# Interface chemistry of a minibinder for Imm1

The target is the immunity protein Imm1 from Actinomycetes, or possibly one domain of it.

Target sequence: MTATRALTADGTVHDSPDAEQLYDLLSELNLTFPFLVVERADGRDPEQHYIQVHLAEDGSCLVEHRDGGPDQHFRAVVGPPYAMKGHDEVAALVTSWARDDGEWRQRGQWQRVRV

Its site combines an acidic helix (Y23, D24, S27, E28), the adjoining loop (L29 to T32), the segment around E57, and a stretch from P81 to D88. The binder has 67 residues and meets this surface with two helices.

Starting sequence: SMLEKVLKITFKAQTAARRAFSKNLRAVENGEVEGEEKEKAEETMEILEKIEIALNELEKALLEALQ

Backbone model:
């Protein structure tokens, strides 16, 4: 099992949240508390192994992940603007990332972001 | 403040709308509803998307008023 830690924009920490807990946290995003960060907590450096969801004003989600270093930073937009089904898509993506099962790589159109 | 209390109510409404939408979406996608029931679920989803837009606008107004 891959240990993780979820951090909310209001400063709350959730140790190794399961799929239902991740779904709940993502359903609670709003413009006041617009992001969730999930870090690896399994011995990997959490600063270099994390995924972040940012809720945009149009309801789409900007998802970023770092896969081992600042040169391995990727971004995808999940969900079309003004469409709520994107929240379910993001929850499935983040749950897959937390399980480290590899399916999350195909759930986003990842583009490398230069730092 | 009263505005902060309204904002917290807005958050709960946003979360409830998203959960209600997801429940309807899953019922439709999993084939749990068909015919008239499917049409009602899809109509509910459209209403919930309009509610989400209105709640986001309310949140924006509250945040500006609290600054």
């Amino acid at each position: 099992m891959t240990a993780t830690r979820a951090l909310t924009a209001d400063g709350t920490v959730h140790d190794s949240p399961d799929a239902e807990q991740l779904y709940d946290l993502l359903s609670e995003l709003n413009l006041t508390f617009p992001f969730l960060v999930v870090e690896r907590a399994d011995g990997r450096d959490p600063e270099q192994h994390y995924i972040q969801v940012h809720l945009a004003e149009d309801g789409s989600c900007l998802v970023e992940h770092r896969d081992g270093g600042p040169d391995q930073h990727f971004r995808a937009v999940v969900g079309p603007p003004y469409a709520m089904k994107g929240h379910d898509e993001v929850a499935a993506l983040v749950t897959s990332w937390a399980r480290d099962d590899g399916e999350w790589r195909q759930r986003g159109q990842w583009q490398r972001v230069r730092v | 403040s009263m505005l902060e209390k309204v904002l917290k109510i807005t958050f709960k409404a946003q979360t409830a709308a998203r959960r209600a939408f997801s429940k309807n979406l899953r019922a439709v996608e999993n084939g749990e509803v068909e015919g008239e029931e499917k049409e009602k679920a899809e109509e509910t989803m459209e209403i919930l998307e309009k509610i989400e837009i209105a709640l986001n606008e309310l949140e924006k107004a509250l945040l500006e008023a609290l600054q």

All structures and outcomes here are computed rather than measured, and may be mistaken. Each variant is made from, and compared with, the best design so far, called the baseline. Changed positions always belong to the binder.

## The two flanking loops

The first variant changes F to Y at position 21, where the first helix rests against target M84 and K85. It scores about level with the baseline and is not kept. Tyrosine touches the same pair, and its hydroxyl finds no evident partner.

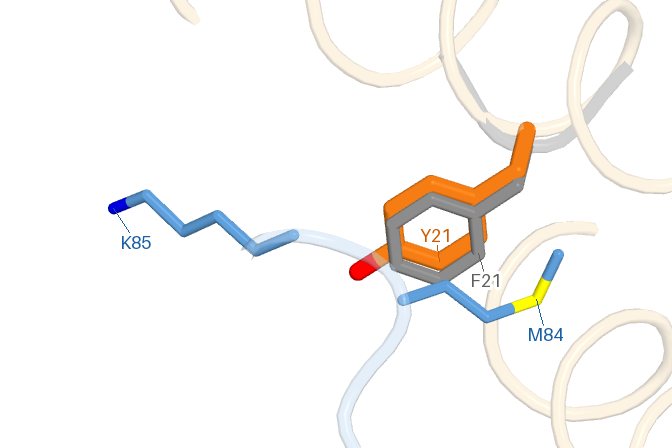
F to Y at position 21 beside target M84 and K85, with the old side chain gray, the new orange and target residues blue. The close-ups each come from a single predicted structure, whose polar contacts are dashed; the text follows the consensus of the predictions, so the two can differ.

Next come F to W at position 11, which lies against target N30, T32 and F33, and E to Y at position 49, which hydrogen-bonds from the second helix to the target's M84 backbone. The pair is predicted to improve binding and becomes the baseline. Tryptophan keeps the packing and adds a hydrogen bond to target T32, while tyrosine bonds to the target's D58 backbone. Either could account for the gain.

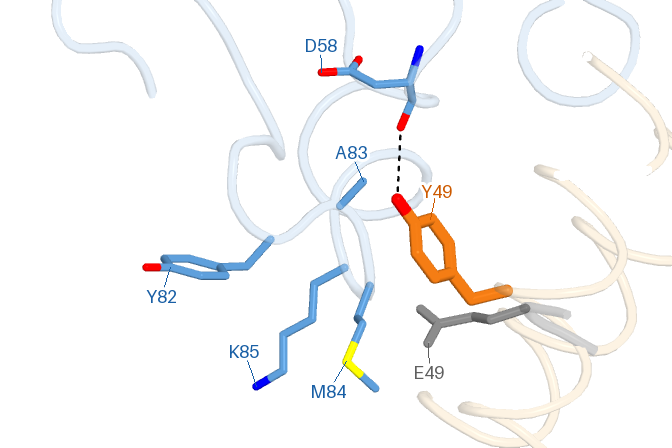
E to Y at position 49, with target D58, Y82 and M84.

Changing L to Y at position 63, which grazes target L31 and T32, is predicted to destabilize the complex greatly. Tyrosine hardly reaches the target and binder W11 loses its hydrogen bond, so the larger ring may disturb the fit against this loop.

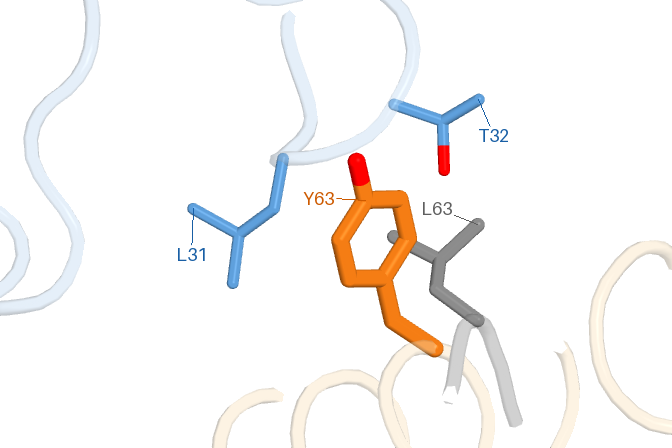
L to Y at position 63, near target L31 and T32.

W to V at position 11 replaces the ring that covers target N30, T32 and F33. The variant scores far below the baseline. Its placement cannot be modelled reliably, but valine has neither tryptophan's reach nor its side-chain hydrogen-bond donor.

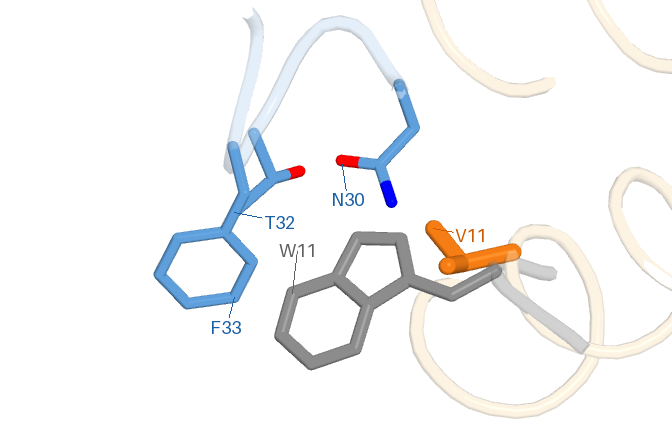
W to V at position 11, with target N30, T32 and F33.

## The acidic helix and its surroundings

R to P at position 19 replaces an arginine that forms salt bridges with target D24 and E28 and hydrogen-bonds to S27. Binding is predicted to be severely impaired. Proline merely rests on target Y23 and S27 and, lacking a backbone NH, probably also strains the binder's helix.

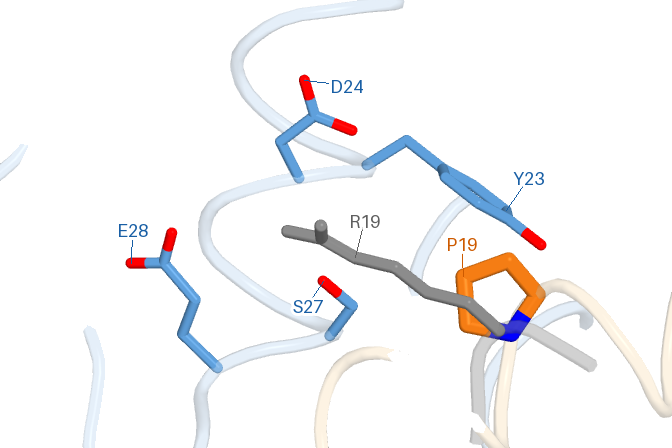
R to P at position 19, facing target D24, S27 and E28.

The change of L to Q at position 7 involves a residue that only brushes target T32. It scores far below the baseline. Glutamine is equally peripheral, but binder W11 loses its hold on target T32, suggesting that leucine helps position this neighbour.

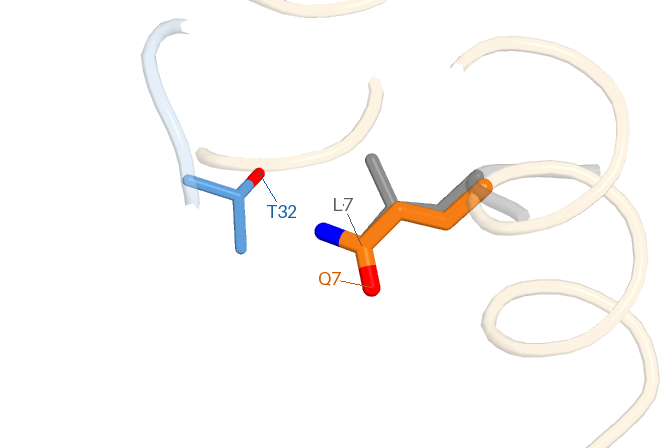
L to Q at position 7, near target T32.

T to V at position 15 swaps a methyl for the hydroxyl of a residue bonded to the target's S27 backbone. A large destabilization is predicted. Valine leans on target E28, and binder R19 loses its links to target S27 and E28. The hydroxyl appears to support a wider polar network.

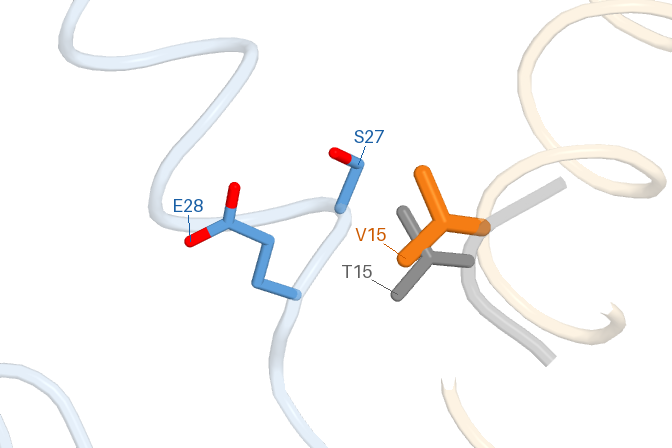
T to V at position 15, with target S27 and E28.

E to R at position 52 reverses a charge in marginal contact with target G59, and is predicted to impair binding sharply. Arginine only skims target A83 and M84. Binder T15 loses its backbone partner, hinting at a shifted fit, but the local contacts do not explain the penalty.

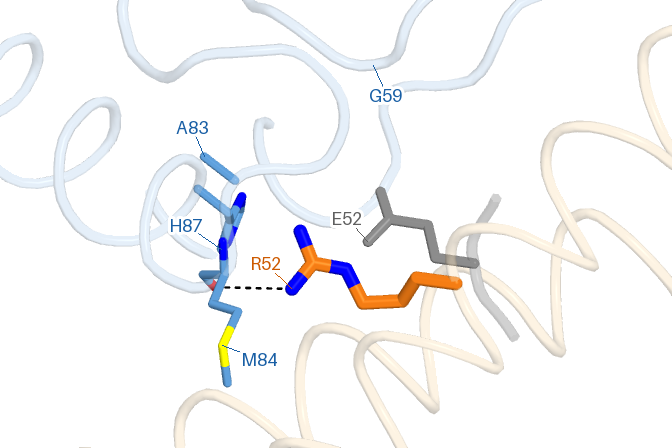
E to R at position 52, with target G59, A83 and M84.

Another variant combines R to K at position 19, salt-bridged to target D24 and E28, with L to Y at position 63, on the fringe of target L31 and T32. It scores far below the baseline. Lysine touches target D24 and S27 without forming salt bridges. Since the tyrosine was already costly alone, lysine's share is unknown.

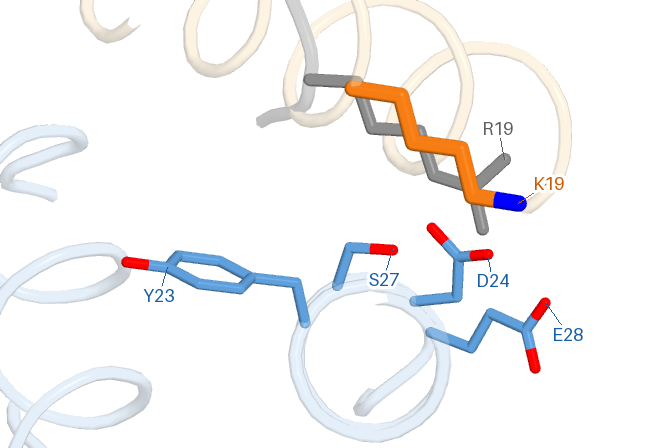
R to K at position 19, facing target D24, S27 and E28.

## The segment around target E57 and the nearby loops

N to H at position 56 alters a residue that contacts target L31 and hydrogen-bonds to the target's E57 backbone. The change is predicted to stabilize the complex and is carried forward. Histidine retains both interactions, packs against target E57 and G59, and adds a bond to the G59 backbone. Its polar ring probably fills this space more fully, while binder Y49 and I53 move their contacts from target D58 to Y82.

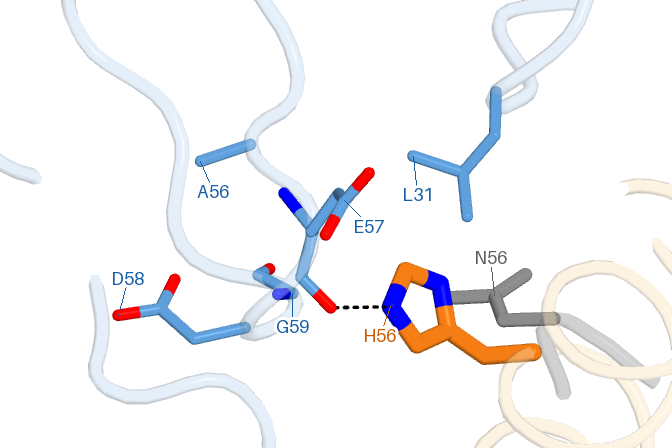
N to H at position 56, with target L31, E57 and G59.

F to Y at position 21 recurs on this baseline, where phenylalanine touches target M84. This time it scores below the baseline. Tyrosine keeps that contact, but binder Y49 and E57 lose their hydrogen bonds to target Y82, so the cost may be indirect.

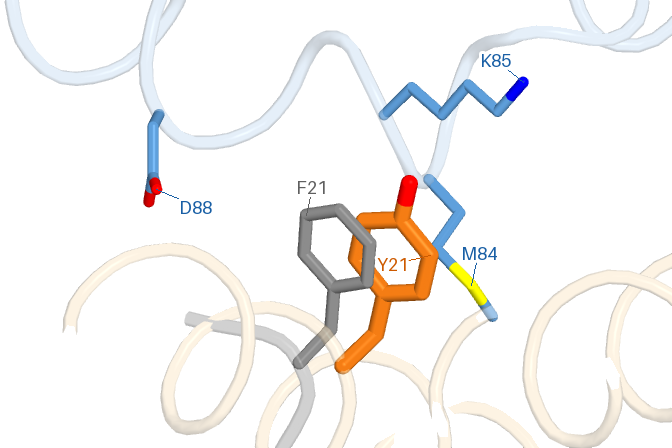
F to Y at position 21, with target M84, K85 and D88.

W to Q at position 11 exchanges the ring that spans target N30, T32 and F33 and hydrogen-bonds to T32. The variant scores above the baseline and replaces it. Glutamine keeps only the N30 packing and the T32 bond, while binder R18 gains a bond to target H87. Polar pairing therefore seems to matter more here than aromatic bulk.

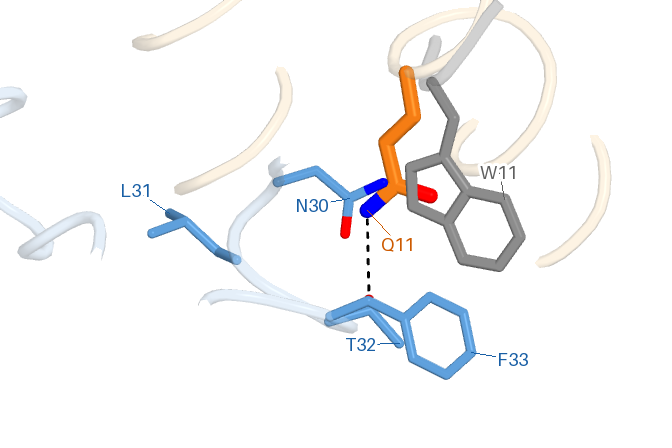
W to Q at position 11, with target N30, T32 and F33.

## Polar and charged contacts across the site

R to D at position 18 comes together with Y to M at position 49. The arginine bonds to target H87 and the S27 and L29 backbones, and the tyrosine lies along target Y82 to M84. Together they are predicted to impair binding. Aspartate bonds to target Y23 and H87 but misses those backbones, and methionine touches only target M84. Either loss could be responsible.

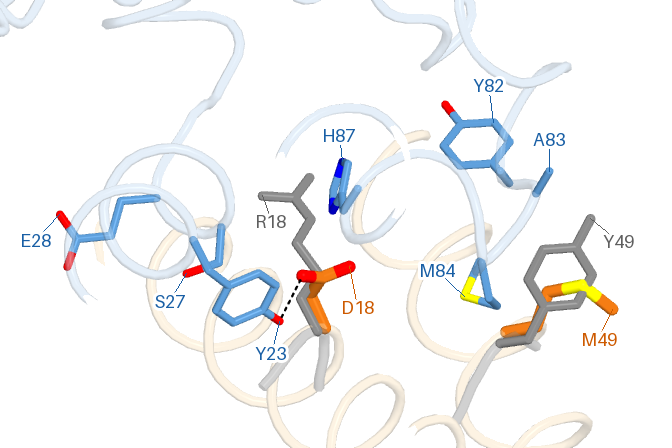
R to D at position 18 and Y to M at position 49, with target S27, Y82, M84 and H87.

Changing E to S at position 57, where the binder hydrogen-bonds to target Y82, leaves predicted binding essentially unchanged, and the baseline stands. Serine makes no lasting contact with the target, so that bond appears dispensable.

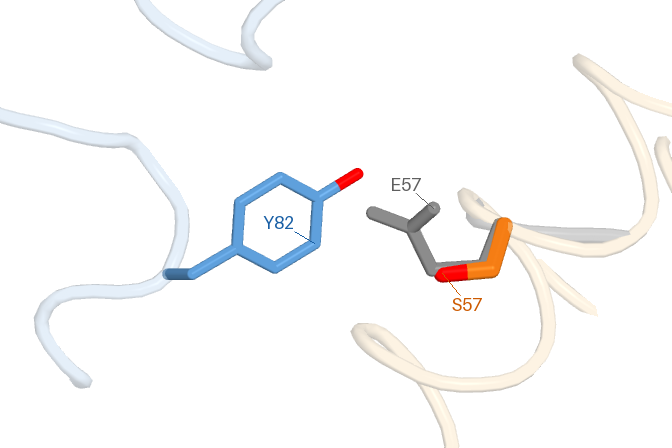
E to S at position 57, near target Y82.

R to E at position 18 alters, on its own, the residue bonded to the target's S27 and L29 backbones. The complex is predicted to be destabilized. Glutamate still touches target S27 and H87, but cannot donate hydrogen bonds to backbone carbonyls and is probably repelled by nearby target D88.

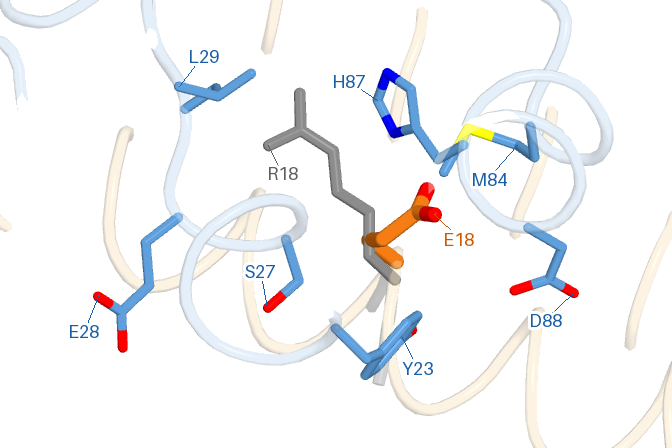
R to E at position 18, with target S27, L29, H87 and D88.

With K to E at position 60, which lightly contacts target L31, E57 and Y82, the design scores below the baseline. Glutamate stays loosely beside target L31 and E57, and bringing two acids together may account for the decline.

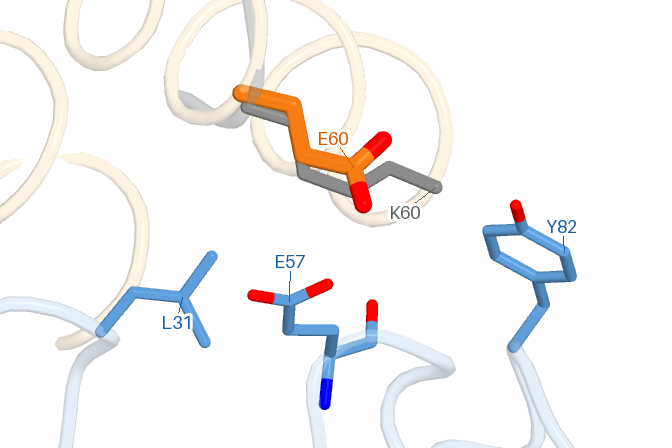
K to E at position 60, near target L31, E57 and Y82.

Q to I at position 11 replaces the amide bonded to target T32, and is predicted to impair binding. Isoleucine sits against target N30 and T32 without that bond. This fits the earlier valine result and a preference for a hydrogen-bonding side chain.

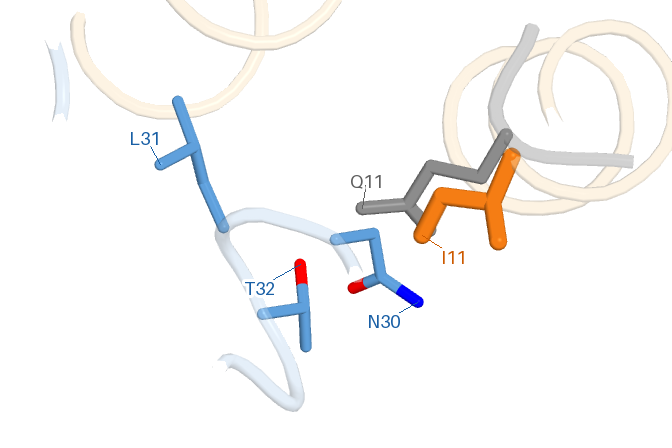
Q to I at position 11, with target N30 and T32.

R to A at position 19 shortens the side chain that engages target D24, S27 and E28. The variant scores below the baseline. Alanine scarcely reaches target Y23, and the missing salt bridges and hydrogen bonds are the likely cause.

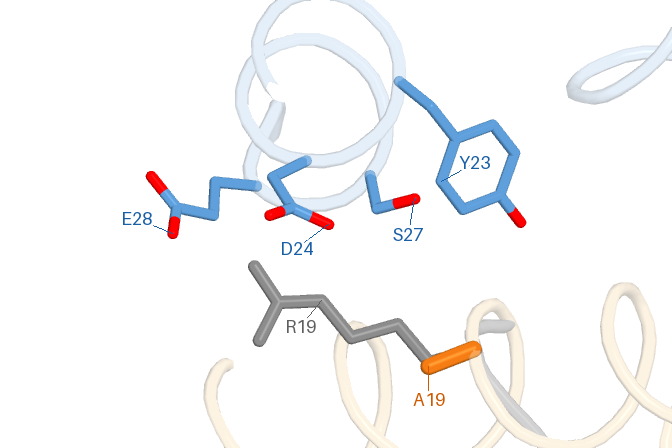
R to A at position 19, with target Y23, D24 and E28.

L to K at position 25, which lies against target K85 and D88, is paired with E to I at position 59, which bonds to the target's L31 backbone. The combination is predicted to destabilize the complex strongly. Lysine gains a salt bridge to target D88 but leaves K85, while isoleucine touches target L31 without the hydrogen bond. Their effects cannot be separated.

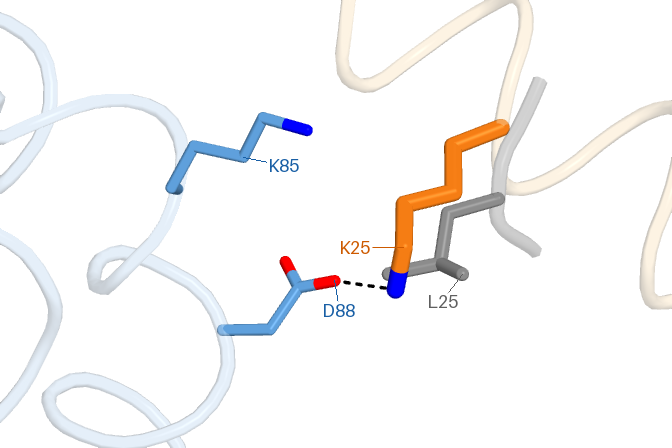
L to K at position 25, with target K85 and D88.

## The assembled interface

The best design scores far above the start. It carries F to Q at position 11, E to Y at position 49 and N to H at position 56, and its interface is predicted with confidence.

Final sequence: SMLEKVLKITQKAQTAARRAFSKNLRAVENGEVEGEEKEKAEETMEILYKIEIALHELEKALLEALQ

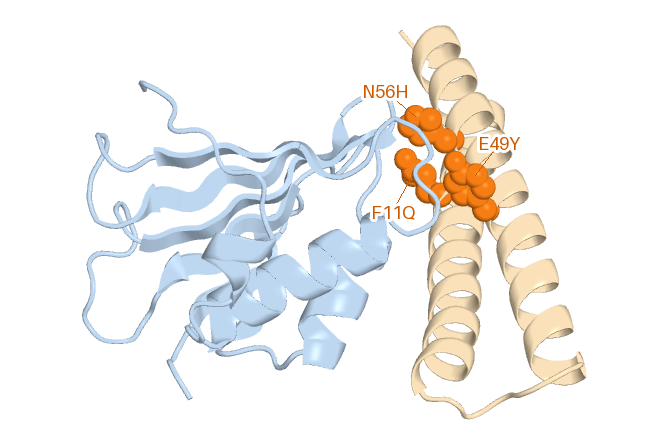
The final complex, with the target pale blue, the binder pale orange and side chains that differ from the start as orange spheres.

On the binder's first helix, the predictions favor a polar network: glutamine at 11 for target T32, threonine at 15 for the target's S27 backbone, arginine at 18 for target backbone carbonyls and H87, and arginine at 19 for target D24 and E28. Binder S22, never varied, bonds to target Y23 and D88, while binder F21 and L25 provide nonpolar packing around target M84 and K85.

On the second helix, they favor histidine at 56, which both packs and hydrogen-bonds at target E57. Tyrosine at 49 covers the target's Y82 loop and glutamate at 59 bonds to the target's L31 backbone, although neither position was changed alone.

The predictions argue against aliphatic residues at 11, valine at 15, acids at 18 or 60, and proline or alanine at 19. They also disfavor glutamine at 7, arginine at 52 and tyrosine at 63, so a position with little target contact is not necessarily free to vary.